The target is a thioesterase from Rhodobacterales.

Target sequence: MADPFAAAVGAVFRHHGIDAVVDPDGAARPVRLLPLRPDAVVDMGRLNVQSETAVFEIRAADAASVTRGTIIAIGAERRRVQATPRAEDPRRLKRHLDTVPA

Starting nanobody, numbered sequentially along the chain: EVQLLESGGGLVQPGGSLRLSCAASGFTPDVLYDSWVRQAPGKGPEWVSGIFLSSGTTYYADSVQGRFTISRDNSKNTLYLQMNSLRAEDTAVYYCARFHYDDSSGYGDYELSESRGQGTLVTVSS

Backbone model:
């Protein structure tokens, strides 16, 4: 019997995620990501300050090959994973990807 | 069950062009992404290009960017790779690969499955 919590999480990614490619210069594996709003970073005293960090969720099943330094392509944008994907949900069915522009 | 059949390979001079086709037969629900992968003699597989079916967004390896164009004809269920400005290093067997959701469990299993064709040989020789 399949895990209904894992199936529900999978459905959210399948129906509401955005298309991305993990490791586009290597295995180029397609995945679905859920973007999270990045926290704004304001540099006091600077005229133009923007957050370069963007956080995405990925299914745990899709995160196995993702490590610090992995490149993620989203449309024309490429992002670099800055840390080992971390689980923030109680059932550990998802991972958070902290990314910066590559 | 899907079957993928590549065609359009052949011998071409450097600077020339070829158009590869990949015809998909059989039923494949929930296709996410079609791609081209190539394997040069004595080397491992190298991803070339991919296209997401829903968004139409395309991706290319740096080695082919600006020279190759991936496209689909949804009415014919056929994937194409237009290869221009061919170089000797493009010599390889080219495979199409399809990533699709396989709900064989009947319980909302959303794991991606990959199907791959038999390949078509492209030789670029001066």
């Amino acid at each position: 019997m399949a895990d209904p919590f894992a199936a529900a999480v999978g459905a959210v990614f399948r129906h509401h995620g955005i298309d991305a490619v993990v490791d586009p210069d290597g295995a180029a594996r397609p995945v679905r990501l859920l973007p999270l709003r990045p926290d704004a970073v304001v540099d006091m005293g600077r005229l133009n300050v923007q957050s370069e960090t963007a956080v995405f969720e990925i299914r745990a099943a899709d995160a196995a090959s993702v490590t610090r330094g992995t490149i993620i392509a989203i449309g024309a944008e490429r992002r670099r994973v800055q840390a080992t994907p971390r689980a923030e949900d109680p059932r550990r069915l998802k991972r958070h990807l902290d990314t910066v522009p590559a | 069950e899907v079957q993928l059949l590549e065609s359009g390979g052949g011998l071409v001079q450097p600077g020339g062009s070829l158009r590869l086709s990949c015809a998909a037969s059989g039923f494949t629900p929930d296709v996410l992404y079609d791609s081209w992968v190539r394997q040069a003699p004595g080397k491992g597989p190298e991803w070339v290009s991919g296209i997401f079916l829903s968004s139409g967004t395309t991706y290319y390896a740096d080695s082919v960017q600006g020279r190759f164009t991936i496209s689909r004809d949804n009415s014919k269920n056929t994937l194409y790779l237009q290869m221009n400005s061919l170089r000797a290093e493009d010599t390889a067997v080219y495979y199409c690969a399809r990533f699709h959701y396989d709900d064989s469990s009947g319980y909302g299993d959303y794991e991606l499955s990959e199907s791959r064709g038999q390949g078509t040989l492209v030789t670029v020789s001066s």

All structures and binding outcomes here are computed predictions, not measurements.

## Round 1: Y33I and Y110A

Together, Y33I and Y110A are predicted to be harmful, so the starting design remains the reference. There, Y33 in CDR1 rests on target P30, while Y110 in CDR3 lies against target R14 and makes a backbone hydrogen bond to target R59. The variant has no reliable pose, and the two mutations cannot be judged separately.

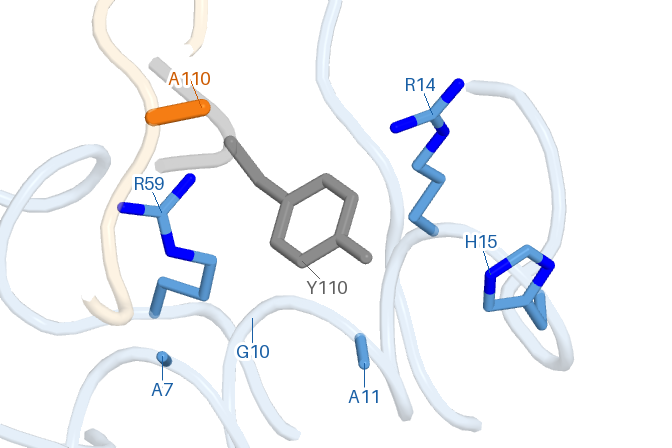
Y110A overlaid on the reference pose near target R14 and R59, with the old side chain gray, the new one orange and target residues blue. Only one of the repeated predictions is pictured each time, with dashes for its possible hydrogen bonds; the text follows the consensus of the predictions, so the two can differ.

## Round 2: Y110R

Y110R is predicted to destabilize the complex. The binder cannot be placed with confidence, but a positive charge near target R14 and R59 is plausibly a poor substitute for a ring.

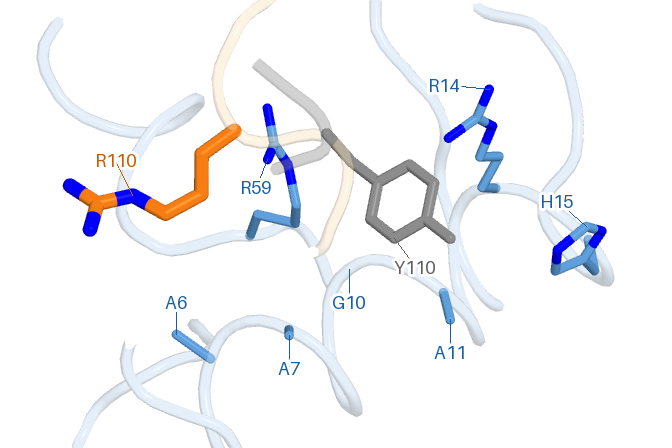
Y110R beside target R14, H15 and R59.

## Round 3: Y33V

The prediction for Y33V is harmful, and the binding mode becomes uncertain. Aromatic rings stack well on proline, and valine probably covers target P30 less well.

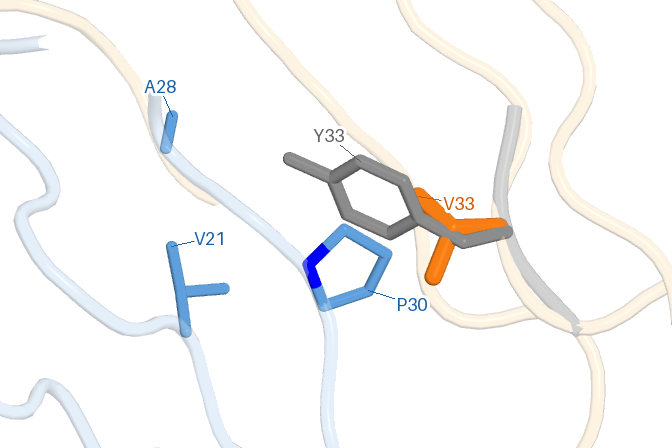
Y33V overlaid on the reference pose, with target V21, A28 and P30.

## Round 4: S55N and Y107L

Combining S55N with Y107L is predicted to be destabilizing. In the reference, S55 in CDR2 hydrogen-bonds to target D19, and Y107 in CDR3 touches target A2. With no dependable pose for the variant, either mutation could be responsible.

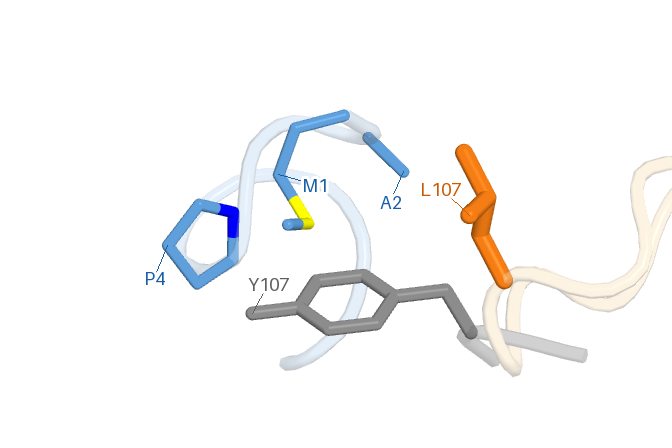
Y107L overlaid on the reference pose, with target M1, A2 and P4.

## Round 5: S55N and L112V

S55N with L112V is predicted to be harmless but no improvement, and neither is kept. The binder adopts a different pose, where the S55 bond to target D19 and the L112 contact with target P30 have no steady replacement. The shift makes either position hard to interpret.

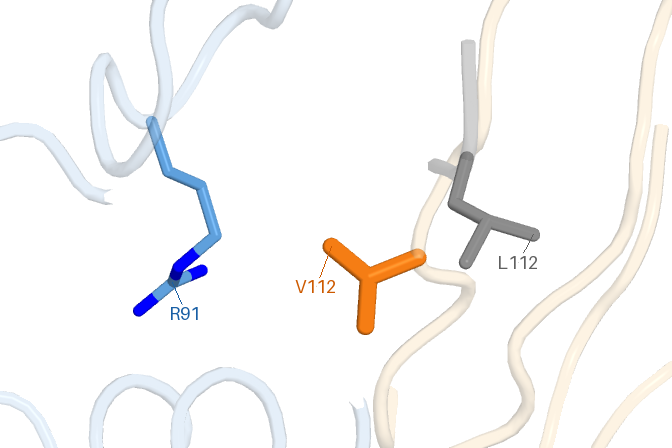
L112V near target R91, with the old binder overlaid on the new pose.

## Round 6: L32W

L32W is predicted to stabilize the complex, and this variant becomes the reference. Leucine at this CDR1 position touches only target P30. Tryptophan extends along target P30, V31 and R32 and hydrogen-bonds to target D19. That broader contact apparently outweighs losing the S55 bond to target D19 and the L112 contact with target P30.

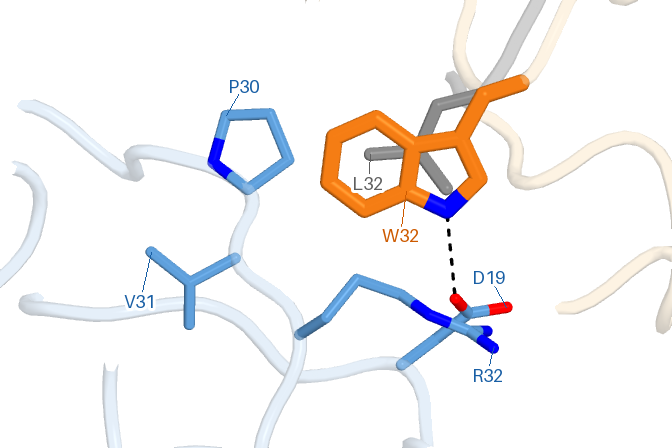
L32W with target D19, P30, V31 and R32.

## Round 7: Y107L

On the new reference, Y107L is predicted to be very harmful. Y107 has no lasting target contact here, and the variant has no trustworthy pose, so the contacts do not explain the result.

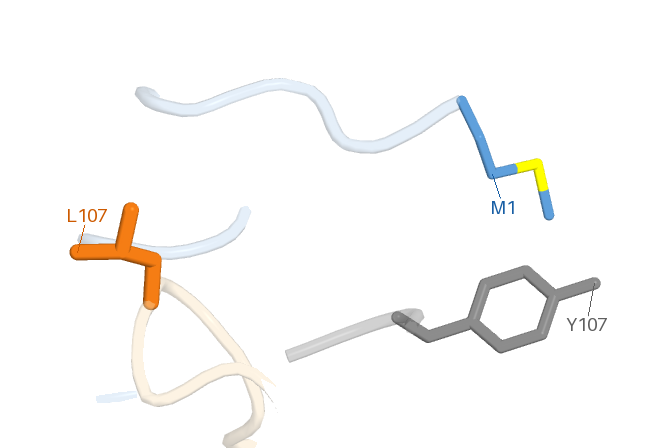
Y107L overlaid on the reference pose, near target M1.

## Round 8: Y110R

In this background, Y110R is predicted to destabilize the complex strongly, leaving the pose unresolved. The reference's Y110 now lies on A7, G10 and A11 of a target helix. These small residues offer a shallow, nonpolar surface that likely suits a ring better than a flexible, charged chain.

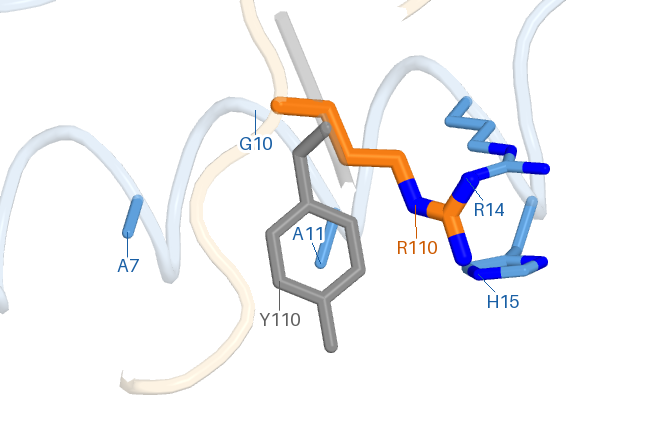
Y110R overlaid on the reference pose, with target A7, G10, A11 and R14.

## Round 9: Y59D

Y59D is predicted to do substantial harm. The binder's Y59, in CDR2, covers target V21, A73 and G75 and hydrogen-bonds to the G75 backbone. Aspartate is probably too short for that bond and too polar for the patch, and no convincing pose emerges.

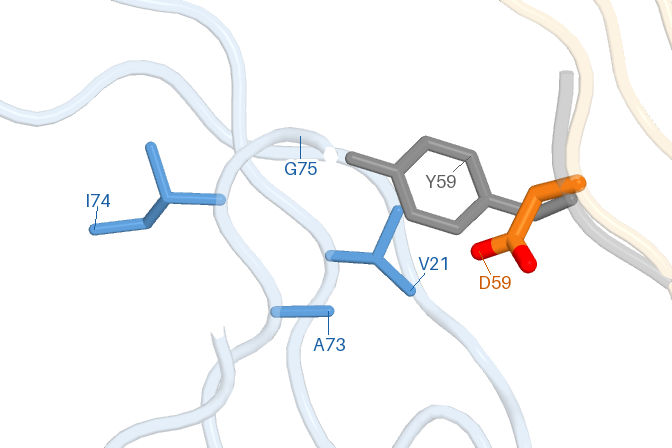
Y59D overlaid on the reference pose, with target V21, A73, I74 and G75.

## Round 10: Y101Q and Y110D

A large destabilization is predicted for Y101Q with Y110D. The pair removes two CDR3 rings from the target helix, Y101 from R14 and Y110 from A7, G10 and A11. The variant's placement is uncertain, as is each mutation's share of the loss.

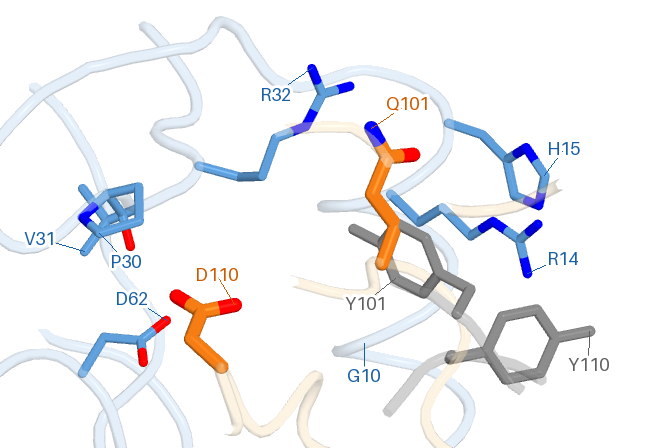
Y101Q and Y110D overlaid on the reference pose, with target G10, R14, H15 and R32.

## Round 11: F52Y

F52Y is predicted to be highly harmful. F52 in CDR2 sits against target D19, V21 and P30. The added hydroxyl may lack room or be buried without a partner, though there is no reliable pose to show either.

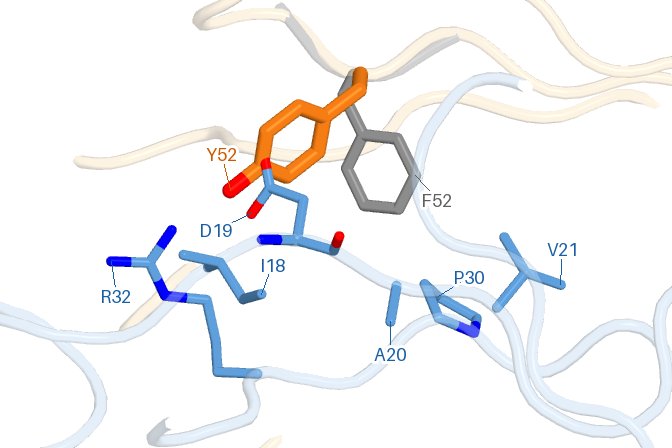
F52Y overlaid on the reference pose, with target D19, V21 and P30.

## Round 12: D109E

With D109E, the complex is predicted to be much less stable. D109 in CDR3 holds target R14 through a salt bridge and a backbone hydrogen bond. Glutamate keeps the charge but yields no settled pose, suggesting that side-chain length matters here.

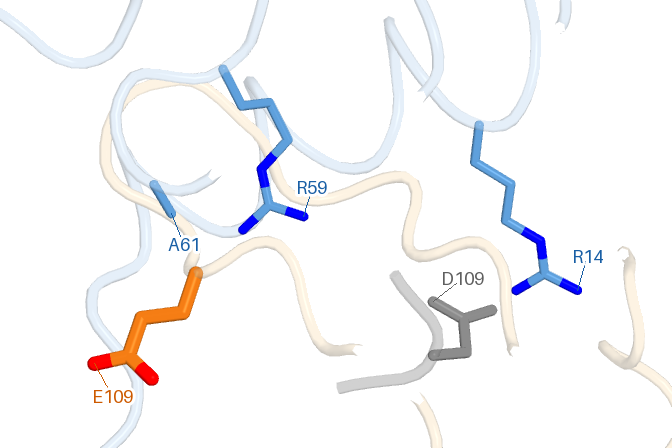
D109E overlaid on the reference pose, with target R14, R59 and A61.

## Round 13: Y101Q

Y101Q alone is predicted to be very harmful. Y101 leans on target R14, and the glutamine variant cannot be placed reliably. A flexible amide probably gives the arginine a poorer packing surface.

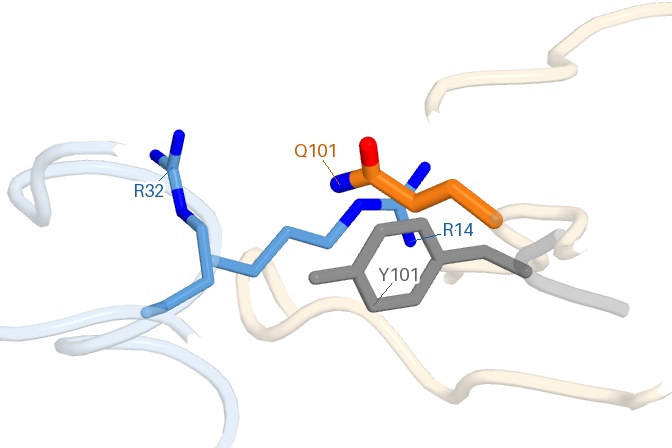
Y101Q overlaid on the reference pose, with target R14 and R32.

## Round 14: Y33W and Y107N

Y33W with Y107N is predicted to be helpful, and both join W32 in the reference. W33 keeps tyrosine's contact with target P30 and also reaches target V21. N107 touches target A2, whereas Y107 has no steady partner. This round alone cannot divide the credit.

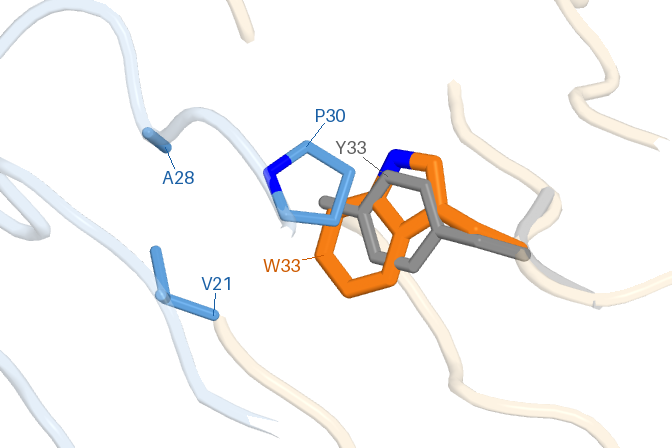
Y33W with target V21, A28 and P30.

## Round 15: W32L

The reversion W32L is predicted to stabilize the complex further and is carried forward. Leucine keeps the contact with target R32 but gives up those with target D19, P30 and V31. Elsewhere, framework W47 gains a contact with target A27, and Y110 regains its backbone hydrogen bond to target R59.

Tryptophan at binder position 32 is thus favored alongside Y33 and Y107, but leucine alongside W33 and N107. Perhaps two adjacent tryptophans crowd the area around target P30, and removing one lets the binder settle.

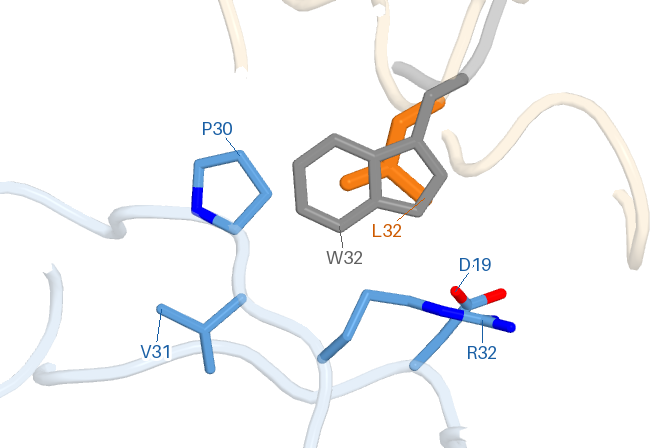
W32L with target D19, P30, V31 and R32.

## Round 16: W33Y

W33Y is predicted to be strongly destabilizing. Tyrosine still meets target P30 but misses V21, and the binder's W47 trades target A27 for P24. This isolates position 33 and suggests that tryptophan's wider reach matters to the gain in round 14.

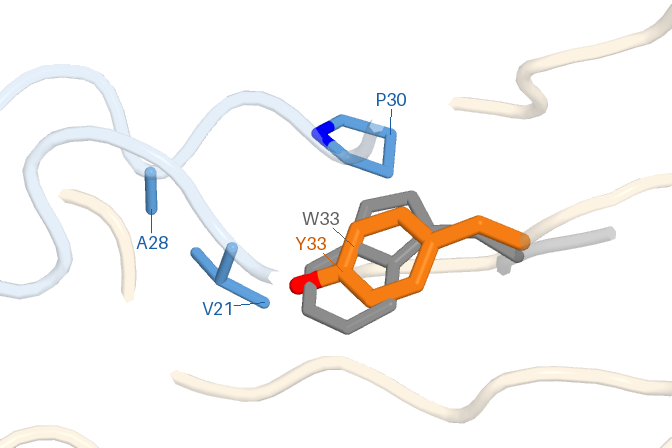
W33Y with target V21, A28 and P30.

## Round 17: W33L

Severe harm is predicted for W33L, with no credible pose. Leucine is hydrophobic but presumably too small to span target V21 and P30 as the indole does.

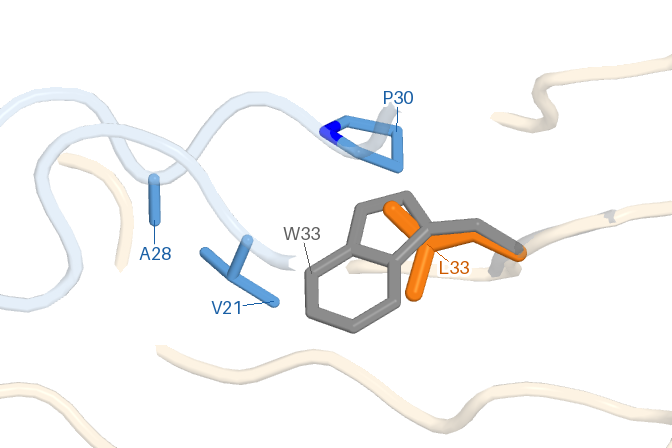
W33L overlaid on the reference pose, with target V21, A28 and P30.

## Round 18: Y101L

Y101L is predicted to be harmful and is not kept. Leucine still touches target R14, and Y110 adds packing and a hydrogen bond with target R59, but W47 loses target A27. An aromatic face can form a cation–π interaction with arginine, which may be why neither leucine nor glutamine matches tyrosine.

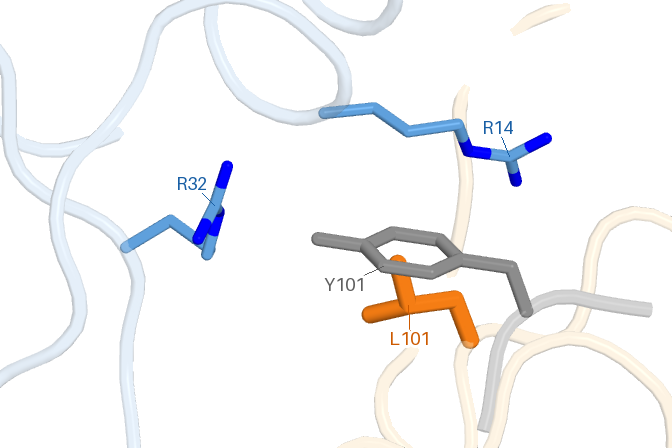
Y101L with target R14 and R32.

## The final design and what the target favors

The best design is the round 15 reference. It differs from the start by Y33W and Y107N and is predicted to form a far more stable complex, with a confidently modelled interface.

Final sequence: EVQLLESGGGLVQPGGSLRLSCAASGFTPDVLWDSWVRQAPGKGPEWVSGIFLSSGTTYYADSVQGRFTISRDNSKNTLYLQMNSLRAEDTAVYYCARFHYDDSSGNGDYELSESRGQGTLVTVSS

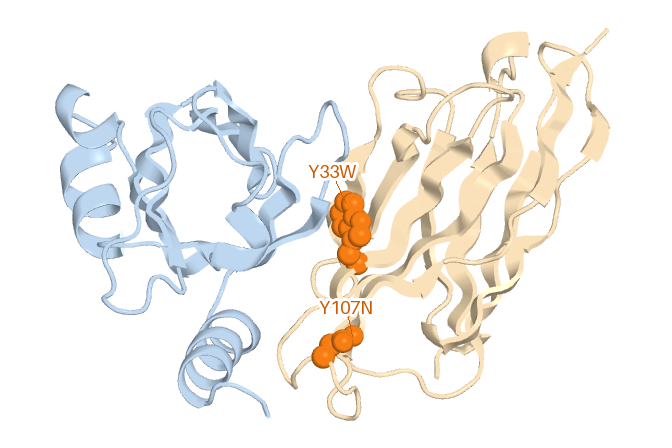
The final complex, with the target pale blue, the binder pale orange and the side chains changed by Y33W and Y107N as orange spheres.

The predictions favor aromatic side chains on two target surfaces. On the strands around target V21 and P30, they favor tryptophan at binder position 33, phenylalanine at 52 and tyrosine at 59, which also bonds to the target's G75 backbone. Beside W33, leucine is preferred to a second tryptophan at 32. The binder's W47 and F99 add packing but are untested.

On the helix bearing target R14, the predictions favor tyrosines at binder positions 101 and 110. The binder's D30 and D103, also untested, form salt bridges with that arginine. Aspartate is preferred to glutamate at 109, although its contact is absent from the final model. N107 is compatible with the best design, but its own benefit is not established.

The predictions argue against replacing the rings at 33, 101 or 110 with aliphatic or polar side chains, placing a charge at 59 or 110, adding a hydroxyl at 52, or putting leucine at 107.